Mutating a nanobody against a Planococcaceae DUF3006 protein

The target was a DUF3006 family protein from Planococcaceae, possibly a single domain of it. The site was formed mostly by strands and loops, where aromatic side chains lay among many charged ones. The binder was a 115-residue nanobody (VHH).

Target sequence: MRDTMTKYTIDRMEDGYYVLLDREDEEQEWLLPVTAVIGDVEEGDIVSVTVCETEENRTYELTRHEEERKAQEDYVRQLLEKLQKKNKKDV

Starting nanobody: QVQLQESGGGLVQAGGSLRLSCAVSGIPFSRAQMYWYRQAPGKQRELVAIINTKGSTLYADSAKGRFTISRDNTKNTVYLQMDNLKPEDTAVYYCNAEEGTDLYWGQGTQVTVSS

Modelled complex:
């Protein structure tokens, strides 16, 4: 069973899988079949994964971490605003 | 018929190494995401390592830095190299193949690490 504190970014959907990137090593990908995922998620979401197994089935319950996603979006917005102010000054 | 056959387990002294193999037949191996799990007596089965269809790897915290998962698609085989083994690594090790939503399990191989 995976440690539920490990977090992933949903990078994309490809060939019927969500491609999850380990936030500590984004070169490493985990593939989750879309039809086995439980949770209302989209690309860009930061999630943790709970794996639920029987002998015949594995499902992946994804929990979104909205606070971390918002912090990332706020950081990017602040960087873009700084770049726009620099460009405005040069015009 | 789908078969997963683990091998390479055994008895080893603490600090030693083992290499586990899992030979897979009956499914398109190159399309399978492969897992190693382990289960010690009286404990829940726990994830050890994952290798996806493109060779990307993920490890449980207990395995990081000591274990290496790899695959050879020409031999339809996944491997687990286990170094610096500890008594806490004693368990039955299982390989698992995930193709789409289908799961296939091996019978397991015993690893026993003596102090």
């Amino acid at each position: 069973m995976r440690d539920t504190m490990t977090k992933y970014t949903i990078d994309r959907m490809e060939d019927g899988y969500y491609v999850l990137l380990d936030r500590e090593d984004e070169e490493q990908e985990w593939l989750l079949p879309v039809t086995a995922v439980i949770g209302d998620v989209e690309e860009g979401d930061i999630v943790s994964v709970t794996v639920c197994e029987t002998e015949e089935n594995r499902t992946y319950e994804l929990t979104r971490h909205e606070e971390e996603r918002k912090a990332q979006e706020d950081y990017v917005r602040q960087l873009l605003e700084k770049l726009q102010k620099k460009n405005k000054k040069d015009v | 018929q789908v078969q997963l056959q683990e091998s390479g387990g055994g008895l080893v002294q603490a600090g030693g190494s083992l290499r586990l193999s899992c030979a897979v037949s009956g499914i398109p191996f190159s399309r399978a995401q492969m897992y190693w799990y382990r289960q010690a007596p009286g404990k829940q089965r726990e994830l050890v390592a994952i290798i996806n269809t493109k060779g990307s790897t993920l490890y449980a915290d207990s395995a990081k830095g000591r274990f290496t998962i790899s695959r050879d698609n020409t031999k339809n085989t996944v491997y687990l190299q286990m170094d610096n083994l500890k008594p806490e690594d004693t368990a039955v090790y299982y390989c698992n193949a995930e193709e789409g939503t289908d799961l296939y399990w091996g019978q397991g191989t015993q690893v026993t690490v003596s102090s």

Numbering runs sequentially along each chain and follows no antibody scheme. Every structure and every change in binding described here was computed, not measured. Each variant was made from the best design up to that point, the template, and compared with it.

The T57I variant was assessed first, and its binding was predicted to be weaker than the template's. The nanobody's Thr57, in CDR2, had hydrogen bonded through its backbone to target Gln28, whereas isoleucine only grazed that residue. Since the bond came from the main chain, the larger side chain presumably disturbed it by shifting the segment.

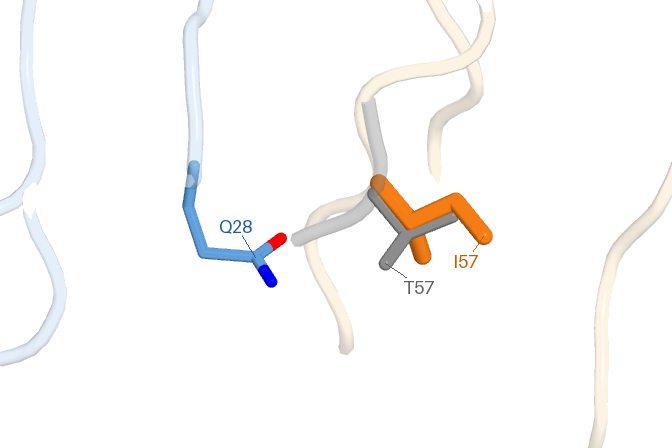
T57I beside target Gln28, with the old side chain in gray, the new one in orange and target residues in blue. Only one of the repeated predictions is pictured each time, with dashes for its possible hydrogen bonds; the discussion ignores those that don't recur across predictions.

The Q33E variant was predicted to bind far less avidly than the template. Gln33, in CDR1, had rested against target Leu31 and hydrogen bonded to its backbone. With glutamate, the complex could not be modelled reliably. Glutamate keeps the shape of glutamine but trades the amide for a negative charge, which may have been costly to bury beside a leucine on an already acidic target.

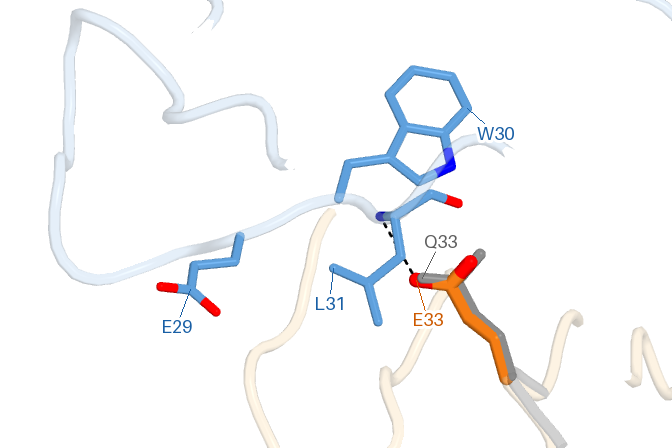
Q33E with target Glu29, Trp30 and Leu31.

Following L103D, the target was expected to be bound much worse than by the template. Leu103, in CDR3, had lain against target Asn57 and Arg58, and no trustworthy arrangement emerged for the aspartate variant. An acid near an arginine can look attractive, but this one gave up nonpolar surface and sat close to target Glu53 and Glu56, which may have repelled it.

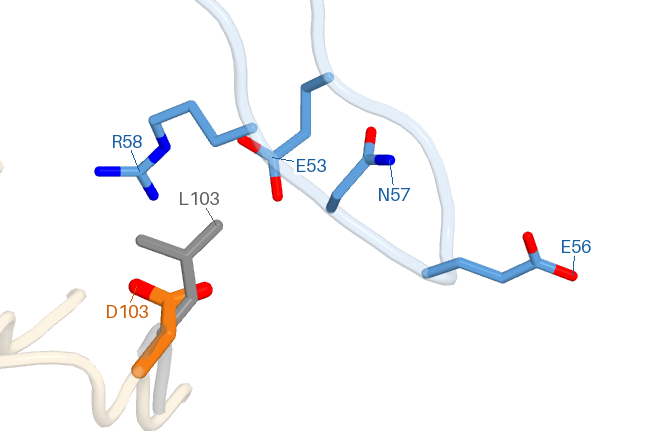
L103D with target Glu53, Glu56, Asn57 and Arg58.

For the L58P variant, computed binding was far weaker than the template's. The nanobody's Leu58, in CDR2, had nestled against target Tyr8, Asp22 and Trp30. The proline variant could not be placed with confidence. Proline has less reach than leucine and lacks a backbone NH, so it could have both abandoned the aromatic patch and distorted its own strand.

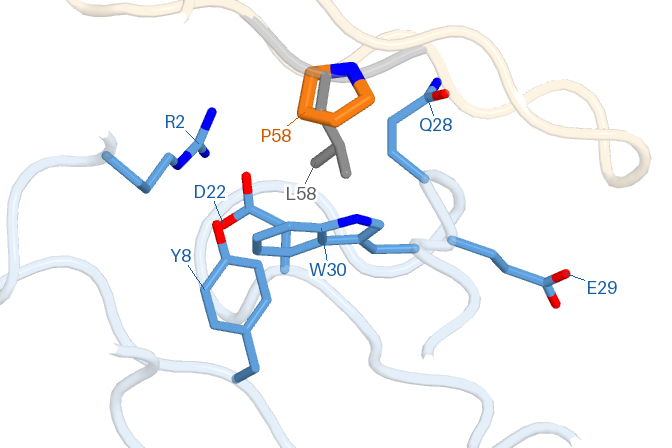
L58P laid onto the earlier design's pose, with target Arg2, Tyr8, Asp22, Gln28, Glu29 and Trp30.

The L103N variant was expected to bind much less avidly than the template. Leucine's contact with target Asn57 and Arg58 again gave way to an uncertain complex. Asparagine is neutral, so charge repulsion could not be the whole story at this position. The simpler inference was that both short polar residues lacked the hydrocarbon surface leucine had supplied.

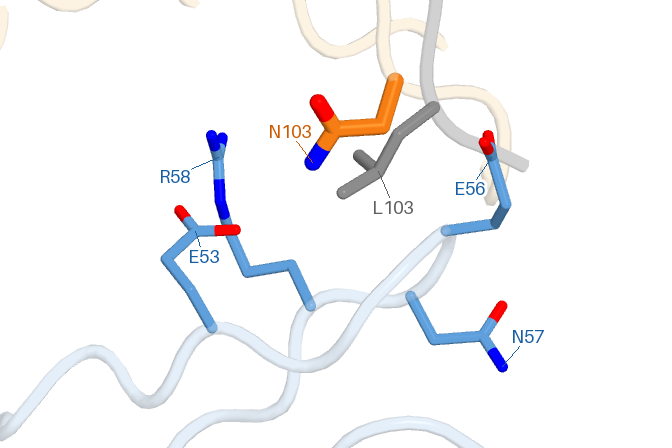
L103N with target Glu53, Glu56, Asn57 and Arg58.

After L58V, the target was predicted to be bound less well than by the template. Where leucine had sat firmly against target Tyr8, Asp22 and Trp30, valine merely brushed Tyr8, Gln28, Glu29 and Trp30. Valine is hydrophobic and suits a strand, which may explain why it cost less than proline, but it is a carbon shorter than leucine and apparently could not fill the space.

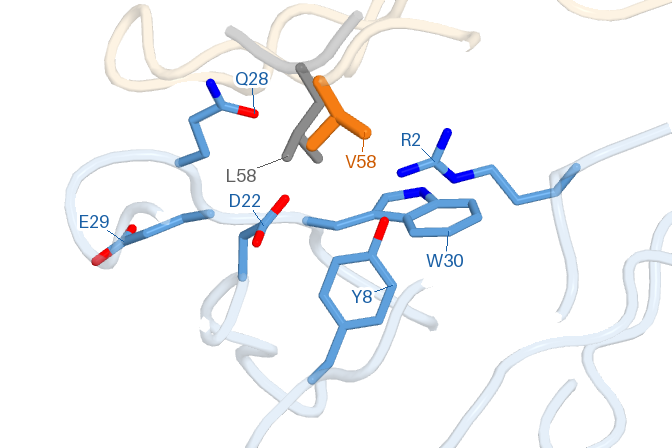
L58V with target Arg2, Tyr8, Asp22, Gln28, Glu29 and Trp30.

With the G100V variant, modelled binding was weaker than the template's. The backbone of Gly100, in CDR3, had hydrogen bonded to target Tyr17, and valine kept that bond. The nanobody's Asp61 also ceased to sit near target Asp3, which should if anything have helped. The contacts therefore did not explain the result. Possibly the loop needed the backbone freedom or small size of glycine.

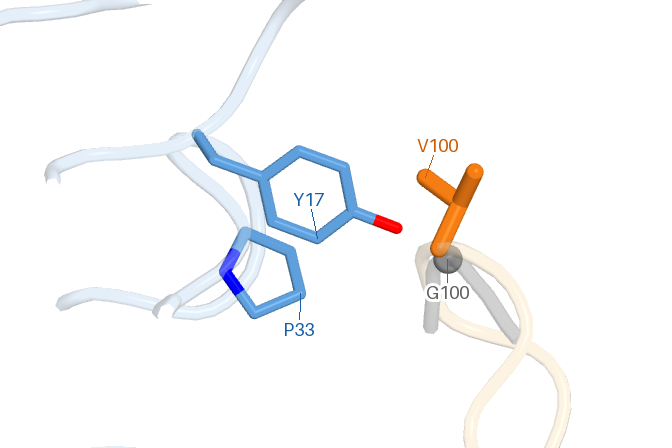
G100V with target Tyr17 and Pro33.

The Q33P variant was predicted to bind more avidly than the template. Glutamine's contacts with target Leu31 disappeared, and the proline ring lay against target Tyr17 instead, a common pairing of proline with an aromatic face. New hydrogen bonds ran from the backbone of nanobody Arg31 to target Tyr17, from nanobody Asn52 to the target's Leu31 backbone, and from nanobody Ser56 to target Glu29. In exchange, nanobody Tyr35 lost its contact with target Arg58, and nanobody Tyr37 let go of target Glu53.

A compact, uncharged ring seemed to let the nanobody settle differently, with Asn52 taking over the bond to the target's Leu31 backbone. Q33P was carried forward as the new template.

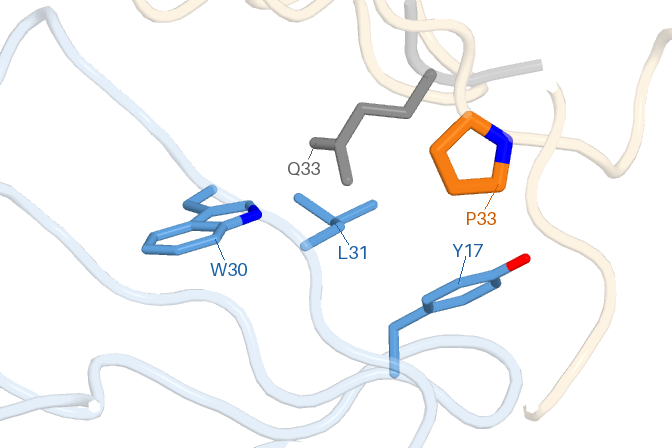
Q33P with target Tyr17, Trp30 and Leu31.

Following L103I, the target was expected to be bound better than by the template. In the Q33P background, Leu103 had contacted target Glu53, Glu56, Asn57 and Arg58, with a main-chain hydrogen bond to the Glu56 backbone. Isoleucine retained all of this and also reached target Glu55, while nanobody Leu58 gained contact with target Tyr8. Polar residues have nonpolar stems, and isoleucine probably fitted along them well, its beta branching perhaps also favoring an extended backbone. The template became Q33P+L103I.

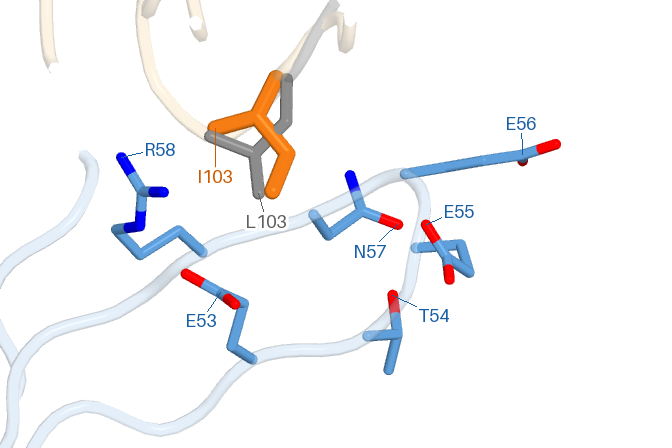
L103I with target Glu53, Thr54, Glu55, Glu56, Asn57 and Arg58.

For the Y35W variant, predicted binding was far weaker than the template's. Tyr35, in CDR1, had hydrogen bonded to target Trp30 and Tyr60. Tryptophan pressed against those residues and target Arg58 but formed neither bond. Nanobody Tyr37 gained a hydrogen bond to target Glu53 while losing its packing against Arg58, and nanobody Asn52 lost its bonds to the target backbone at Glu29 and Leu31. The bigger ring, lacking a hydroxyl, seemed to have pushed its neighbors out of position.

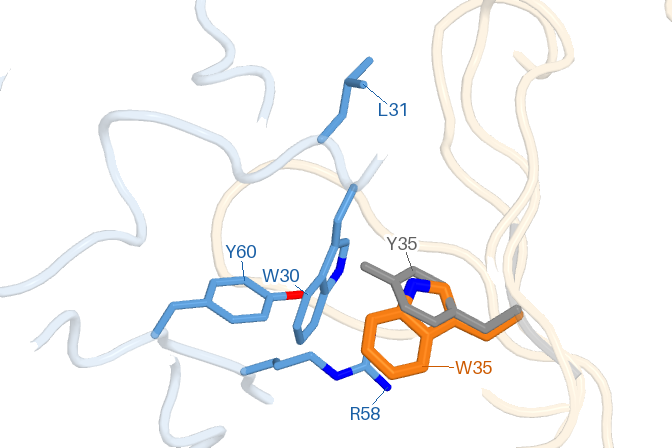
Y35W with target Trp30, Leu31, Arg58 and Tyr60.

The K54E variant was expected to bind far less avidly than the template. Lys54, in CDR2, had formed a salt bridge with target Asp15, and with glutamate there the model found no dependable binding mode. Reversing the charge would put an acid next to target Asp15 and Glu14, plausibly turning attraction into repulsion.

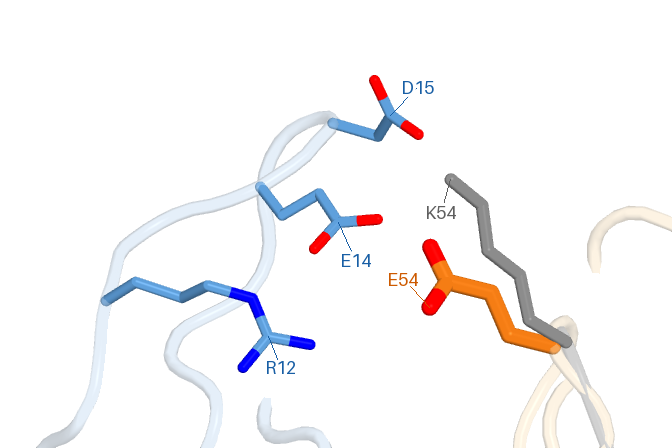
K54E laid onto the earlier design's pose, with target Arg12, Glu14 and Asp15.

After T101I, the target was predicted to be bound much worse than by the template. Thr101, in CDR3, had fitted against target Ala36 and Thr59, while its main chain hydrogen bonded to target Asn57 and the Arg58 backbone. The isoleucine variant's position on the target was too uncertain to read. Isoleucine keeps threonine's branching but is larger and has no hydroxyl, so it may have crowded a spot where the backbones needed to approach closely.

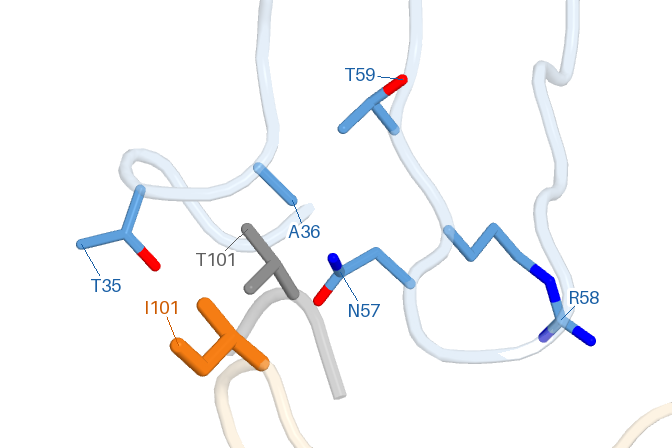
T101I with target Thr35, Ala36, Asn57, Arg58 and Thr59.

With the L58F variant, computed binding was far weaker than the template's. In this template, the nanobody's Leu58 contacted target Tyr8, Gln28, Glu29 and Trp30, and phenylalanine yielded no convincing complex. Aromatic neighbors did not guarantee room for another ring. Taken with proline and valine, this suggested a space matched to leucine's size and shape.

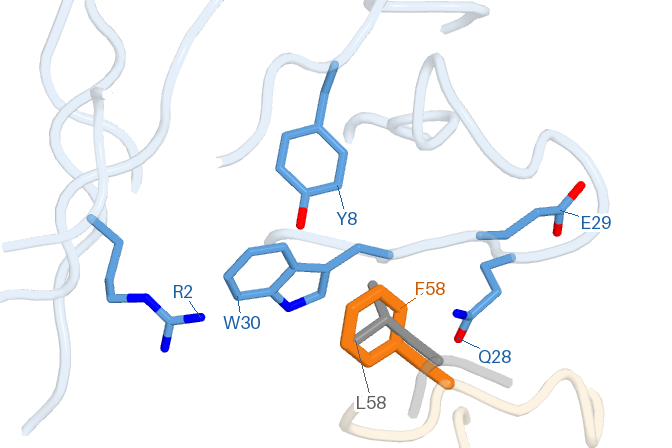
L58F with target Arg2, Tyr8, Gln28, Glu29 and Trp30.

The N96E variant was predicted to bind much less avidly than the template. Asn96, at the base of CDR3, had hydrogen bonded to target Arg58, and the glutamate variant could not be docked reliably. A salt bridge might have seemed possible, but that arginine was already paired with nanobody Glu98, and target Glu53 was nearby. A longer, charged side chain may have overfilled the space and concentrated too much negative charge.

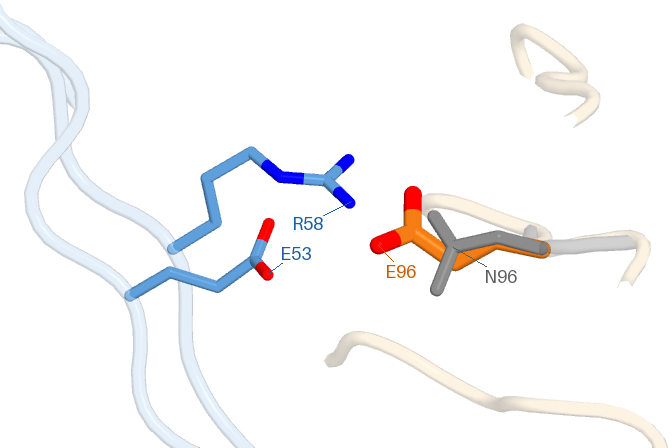
N96E laid onto the earlier design's pose, with target Glu53 and Arg58.

Following D102N, the target was expected to be bound far worse than by the template. Asp102, in CDR3, had hydrogen bonded to target Asn57, and the asparagine variant had no well-defined placement. Asparagine can also hydrogen bond, so the contacts did not account for so large a drop. The carboxylate may have been the better acceptor, or helped to shape the loop.

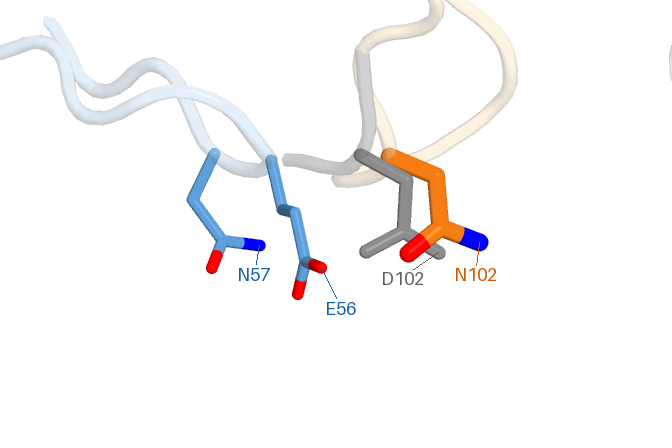
D102N laid onto the earlier design's pose, with target Glu56 and Asn57.

For the G100H variant, modelled binding was far weaker than the template's. Gly100 now made only glancing contact with target Pro33, Thr35, Ala36 and Arg58. Histidine formed a hydrogen bond to target Thr35, so the contacts alone would not have foretold a loss. As with valine, giving up glycine may have strained or crowded the loop, at a cost the new bond could not repay.

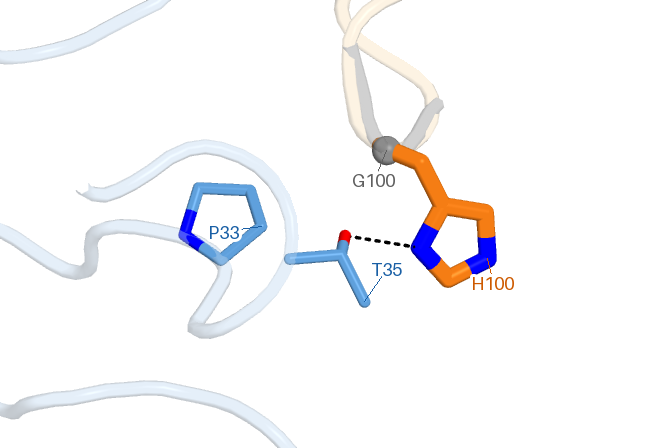
G100H with target Pro33 and Thr35.

The I103N variant was expected to bind far less avidly than the template. Asparagine kept the main-chain bond to target Glu56, still touched Arg58 and hydrogen bonded to the Asn57 backbone, but it lost isoleucine's packing against target Glu53, Glu55, Glu56 and Asn57. Nanobody Trp105 also lost its bond to the target's Glu55 backbone. As the earlier polar mutations here had suggested, nonpolar coverage seemed to matter more than an added hydrogen bond.

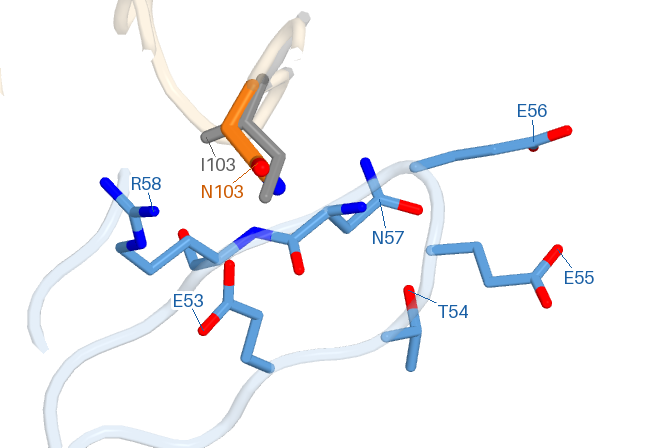
I103N with target Glu53, Thr54, Glu55, Glu56, Asn57 and Arg58.

The best design overall was Q33P+L103I. It was predicted to bind far better than the starting nanobody, and its interface was modelled with confidence.

Final nanobody: QVQLQESGGGLVQAGGSLRLSCAVSGIPFSRAPMYWYRQAPGKQRELVAIINTKGSTLYADSAKGRFTISRDNTKNTVYLQMDNLKPEDTAVYYCNAEEGTDIYWGQGTQVTVSS

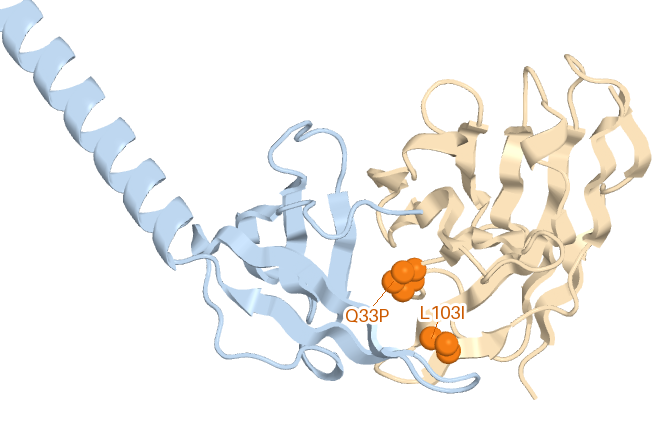
The final complex, with the target in pale blue, the nanobody in pale orange and the side chains that differ from the start as orange spheres.

For this target, the predictions favored closely fitted nonpolar side chains at three nanobody positions: proline at 33 against target Tyr17, leucine at 58 against target Tyr8 and Trp30, and isoleucine at 103 along the target's Glu53 to Arg58 stretch. Around them, they favored keeping the nanobody's Tyr35 for hydrogen bonds to target Trp30 and Tyr60, a positive Lys54 opposite target Asp15, a neutral Asn96 beside target Arg58, and Asp102 for target Asn57. The nanobody's Thr57 and Thr101, which bonded through their main chains, and its Gly100 were also best left alone.

The predictions disfavored acids at nanobody positions 33, 54, 96 and 103, extra bulk at 35, 57, 58, 100 and 101, shorter side chains at 58, polar ones at 103, and an amide in place of the acid at 102.